Client: My target is a CopY family transcriptional regulator from Streptomycetaceae: MADTDNERRPSGELEASVLAALWAAGAPQTAAQIRTSIPQPLARTTVATLLARLYEKGAIDRSPAGRGFAYHPVEDAHGLTARRMHRELDQDADRGLVLARFVEGLNSQDEAELRRLLEDDTL

The starting binder is a nanobody: QVQLVETGGGLVQAGGSLRLSCAASGRTSGILDMAWFRQAPGTEREFVALIEGDGITLYADSVKGRFVISRDNDKNMAYLQMNSLKSEDTAIYYCGADDGSQDDDLPLRGLFNYWGQGTQVTVSS

Predicted structure:
């Protein structure tokens, strides 16, 4: 465990970690699920505080789940769909084969658009 | 089983400072985290600052850089040093304590199972 000096308060990094965990999950998560998925051993009150702050900022949204809430990032529908696709790719051990089969299934319009996007060096 | 008593509130001019104290008594060995919340008339109680037993702190954006939370675990005390006070800081300030007994999935306010009576802070211009 790193030195826990009180003057070293990386709250912005902690909020980023919570948000990253929500993005990686690709589905609504409870506070307990978020707490177990982040690398730092944060207190449950700290996780709840970070979630409350992100919610108040409009960066995440929530819905009832049990006695509390499940949270998800605020994003447009296209961004949410793209992340779900990325999660499906990440779940397969052979990413290259999945990509090959996905490309084989594209219609001609989507294939052309994907080719255009990949040839655009926008990284 | 735990009682919390806030002190240090009062009337102060804008730009001034106050130091709030929260004394815990009773079965204090189970206290994990302590926090300050505040409530202005016509609003819900809002988070101000949190301190974990190991000294990690978090602040609301509205007070960051102006307020400093601290604790003395040997004396079962938490403190809130409030500097550069503004009229919007006027509120009743409540101390909360968490002993780990509440459901992990409750929202922040629900995790704190002990509360003090509150102390009034009034900032005049």

How does it sit?

Consultant: All structures and binding outcomes here are model predictions, with nothing measured experimentally. Numbering runs sequentially along each chain, without an antibody scheme.

The nanobody covers a helical stretch of the target. In CDR3, Asp98 and Asp104 form salt bridges with target Arg44, while Leu106 and Pro107 rest against target Arg67 and Phe69. Binder Asp33, Leu50 and several CDR3 residues surround target Thr45. CDR2 covers target Thr46, Thr49 and Leu50, and framework Asp61 pairs with target Arg53 and Lys57.

Client: In CDR3, Phe112 lies against target Thr45. What does F112L do?

Consultant: It is predicted to be helpful, and this design becomes the parent sequence. Leu112 has no lasting target contact. Binder Asp104 settles against target Arg44, while binder Leu108 loses touch with target Ala48 and Thr49. The smaller side chain may let the loop sit more comfortably.

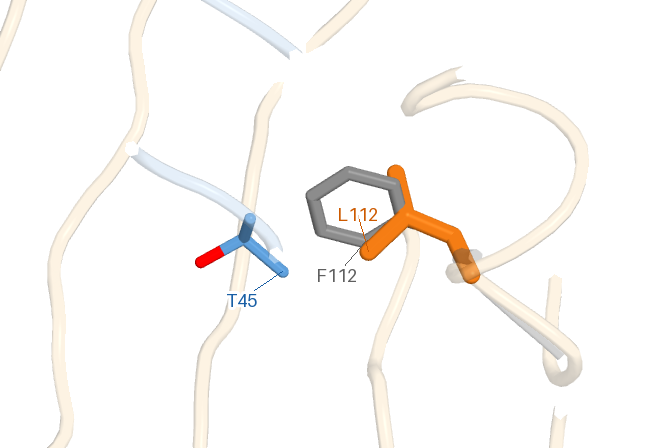
F112L near target Thr45, with the old side chain gray, the new one orange and target residues blue. Only one of the repeated predictions is pictured each time, with dashes for its possible hydrogen bonds; the text goes by what most predictions agree on, which may be fewer bonds.

Client: Asp103 in CDR3 only brushes target Arg44 and Arg67. How about D103S?

Consultant: Predicted binding is reduced, so Asp103 stays. Serine still grazes Arg44 but no longer reaches Arg67. Such faint contacts do not establish the cause.

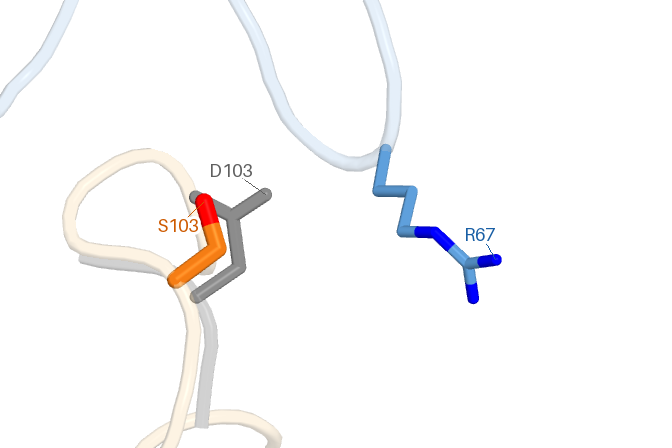
D103S beside target Arg67.

Client: And P107M, replacing the CDR3 proline that rests on target Phe69?

Consultant: That is predicted to be very harmful. The binder has no reliable placement, so new contacts cannot be read. Proline probably both shapes the loop and presents a compact surface to the aromatic ring, which flexible methionine would do poorly.

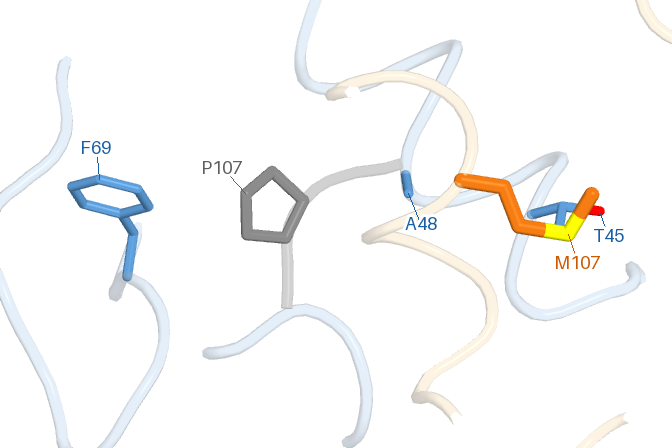
P107M overlaid on the parent pose, with target Thr45, Ala48 and Phe69.

Client: Gln102 in CDR3 has a backbone hydrogen bond with target Arg44. What happens with Q102W?

Consultant: Predicted binding is sharply reduced, and the docking becomes uncertain. Tryptophan could make the same backbone bond in principle, so its bulk may be disturbing the loop around Arg44.

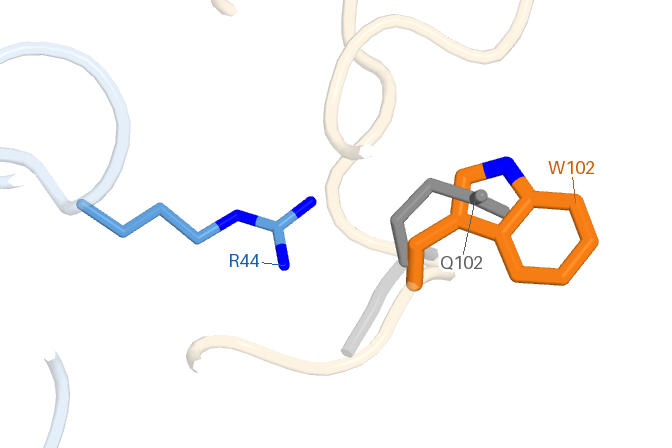
Q102W beside target Arg44.

Client: Its neighbor Ser101 just grazes target Arg44. What about S101Y?

Consultant: The substitution is predicted to be harmful. Tyrosine also only grazes Arg44, and binder Asp104 no longer nestles against that arginine. The ring seems to add bulk without a useful contact.

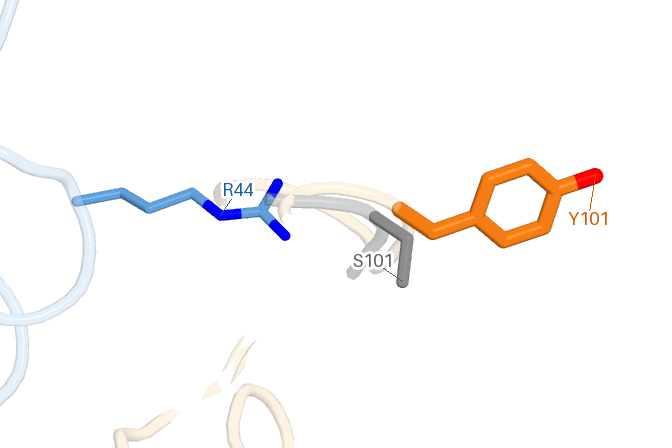
S101Y near target Arg44.

Client: Back at Pro107, against target Phe69, how does P107V fare?

Consultant: Predicted binding is greatly reduced, with no dependable arrangement of the complex. Valine is nonpolar and close to proline in size, which suggests that proline's backbone constraint matters too.

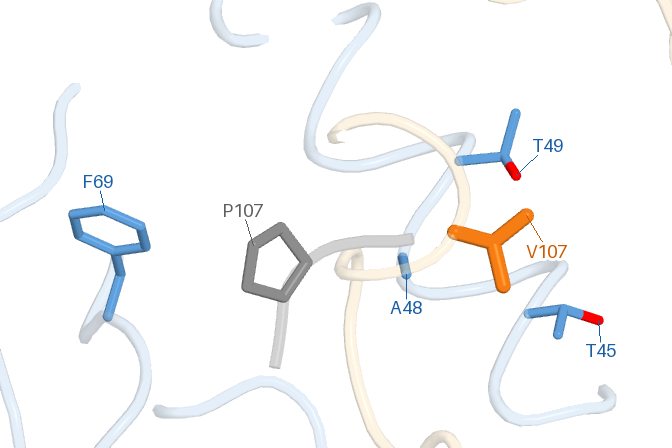
P107V overlaid on the parent pose, with target Thr45, Ala48, Thr49 and Phe69.

Client: Leu111 in CDR3 leans on target Arg44 and Thr45. What does L111R do?

Consultant: It is predicted to be severely harmful, leaving the binder's position unresolved. It likely trades a snug nonpolar contact for a positive charge next to the positive Arg44.

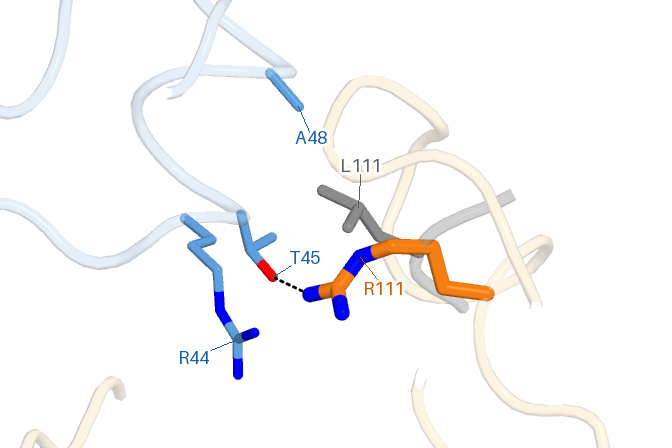
L111R with target Arg44, Thr45 and Ala48.

Client: In CDR3, Gly100 skims target Arg44, while Asp104 lies against it in a salt bridge. What about G100F with D104Y?

Consultant: Together they are predicted to be very harmful, and no trustworthy pose emerges. Losing the acid and crowding the loop with rings are both plausible causes, which this design cannot separate.

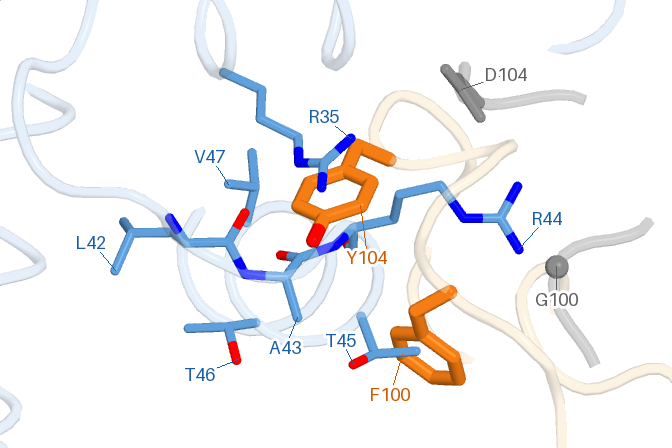
G100F and D104Y overlaid on the parent pose, with target Arg35 and Leu42 through Val47.

Client: And G100Y alone, at that same lightly touching glycine?

Consultant: Predicted binding is again strongly reduced, with no clear docking. A ring here is thus disruptive even with Asp104 intact. The loop may need glycine's small size or backbone freedom.

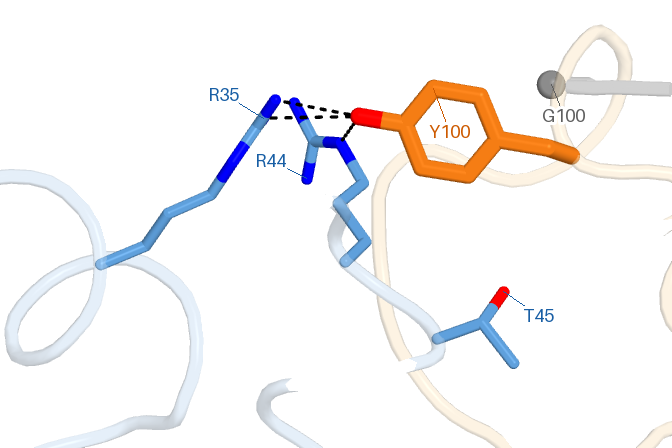
G100Y with target Arg35, Arg44 and Thr45.

Client: Asp98 pairs with target Arg44 and touches Thr45, while Ser101 brushes Arg44. What comes of D98I with S101T?

Consultant: The pair is predicted to be highly harmful, and the model cannot place the binder with confidence. The lost salt bridge is the likelier cause, though neither substitution appears alone.

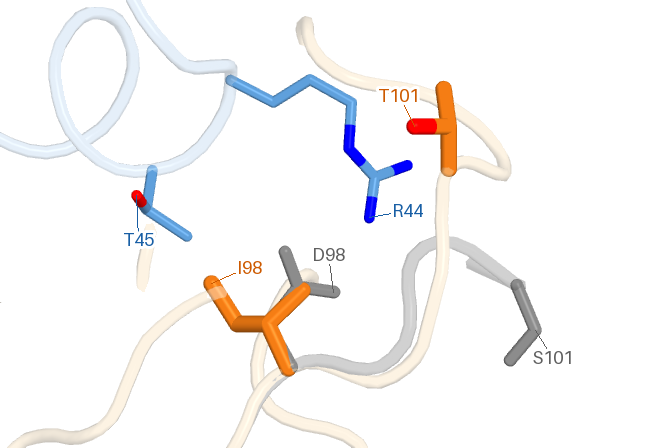
D98I and S101T overlaid on the parent pose, with target Arg44 and Thr45.

Client: In CDR2, Glu52 touches target Ala43 and hydrogen-bonds to Thr46. How about E52D?

Consultant: Predicted binding is improved, so Asp52 joins Leu112 in the parent sequence. The contacts stay the same and do not explain the gain. Perhaps the shorter acid holds its hydrogen bond with less freedom to move.

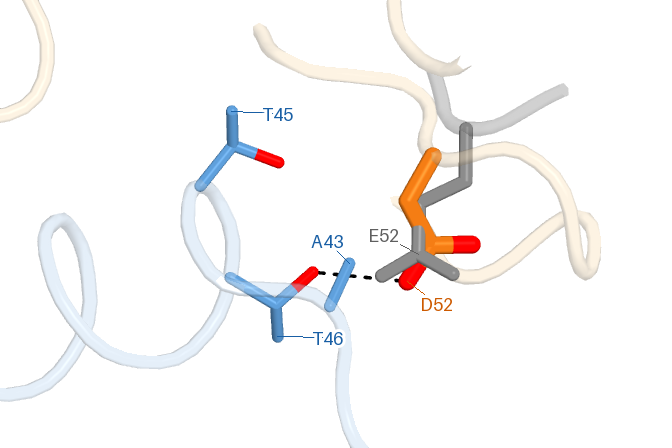
E52D with target Ala43, Thr45 and Thr46.

Client: Leu58 in CDR2 spans target Ser11, Thr46, Thr49 and Leu50. What does L58V do?

Consultant: This design is predicted to be harmful to binding. Valine keeps Thr49 and Leu50 but loses Ser11 and Thr46, so it appears too short to cover the patch.

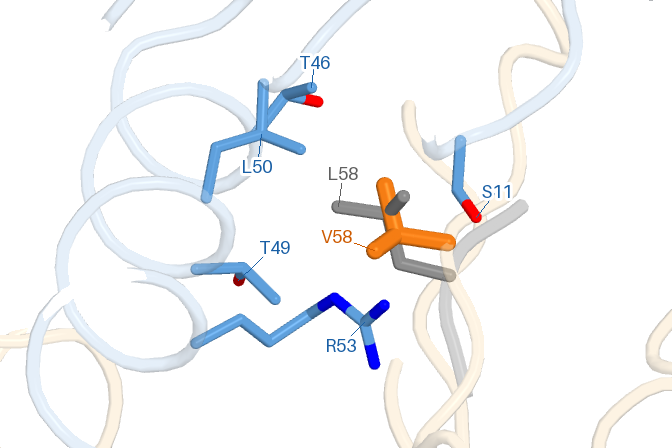
L58V with target Ser11, Thr46, Thr49, Leu50 and Arg53.

Client: What about D103W, where the aspartate lightly touches target Arg44 and Arg67?

Consultant: It is predicted to be harmless: binding looks about the same, and the parent sequence keeps Asp103. Tryptophan lies against target Gly66 and Arg67. That contact may make up for losing the acid, as serine could not.

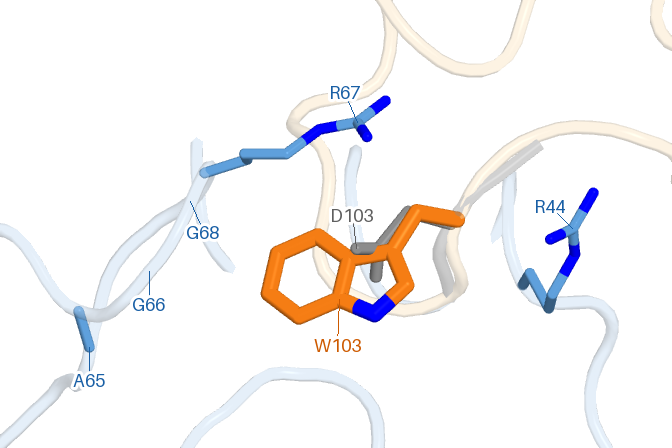
D103W with target Arg44 and Ala65 through Gly68.

Client: Asp54 in CDR2 grazes target Pro41, and Gln102 has its backbone bond with target Arg44. How do D54G and Q102T fare together?

Consultant: They are predicted to be helpful, and both enter the parent sequence. Gly54 makes no persistent target contact. Thr102 keeps the backbone bond and adds a side-chain hydrogen bond to Arg44, although binder Asp104 sits less closely against it. A small hydroxyl side chain may fit where tryptophan does not, but the credit cannot be split between the substitutions.

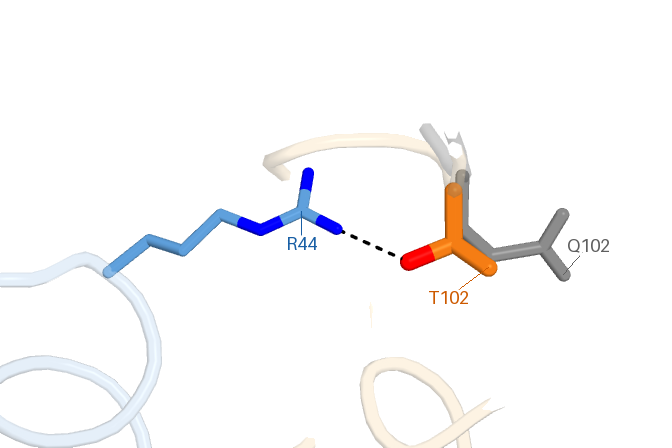
Q102T beside target Arg44.

Client: Pro107 rests on target Phe69, and its neighbor Leu108 on target Thr45. What about P107L with L108I?

Consultant: Predicted binding is reduced, and the pose shifts. Leu107 now meets target Arg44, while Ile108 takes over Phe69. Binder Gly100 gains a backbone hydrogen bond with Arg44, but Thr102 loses its side-chain bond there and Asp105 loses its hold on target Thr30. Removing proline may again be reshaping the loop, though L108I could contribute.

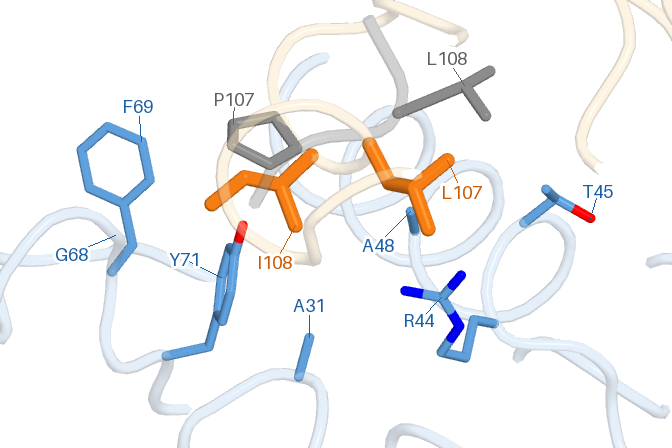
P107L and L108I with target Ala31, Arg44, Thr45, Ala48, Gly68, Phe69 and Tyr71.

Client: Which design comes out best overall?

Consultant: The one carrying E52D, D54G, Q102T and F112L. Its predicted binding is greatly improved over the start, with moderate confidence in the interface. Its sequence is: QVQLVETGGGLVQAGGSLRLSCAASGRTSGILDMAWFRQAPGTEREFVALIDGGGITLYADSVKGRFVISRDNDKNMAYLQMNSLKSEDTAIYYCGADDGSTDDDLPLRGLLNYWGQGTQVTVSS

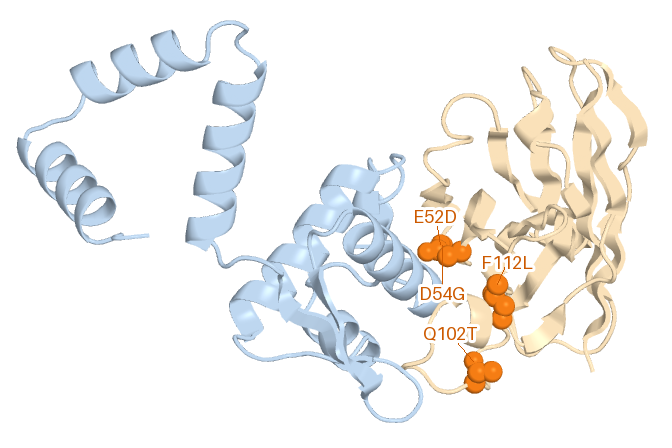
The final complex, with the target pale blue, the binder pale orange and side chains that differ from the start as orange spheres.

Client: So what does this target want from a binder?

Consultant: The predictions favor acidic and small polar groups around target Arg44, supplied by binder Asp98, Asp104 and Thr102. They favor nonpolar cover along the adjoining helix, with binder Leu111 against Arg44 and Thr45, and Leu58 reaching across Thr46, Thr49 and Leu50. Proline is preferred at binder position 107, facing target Phe69, a short acid at 52, bonding to target Thr46, and leucine over phenylalanine at 112. Binder Asp33, Asp61 and Asp105 also make modelled polar contacts with target Thr45, Arg53 and Thr30, respectively, though no substitution tests them.

The predictions argue against aromatic rings at binder positions 100 to 102, a positive charge at 111, a shorter side chain at 58, serine at 103 and replacing Pro107. They also suggest keeping the acids that face Arg44, although those are only ever replaced alongside another substitution.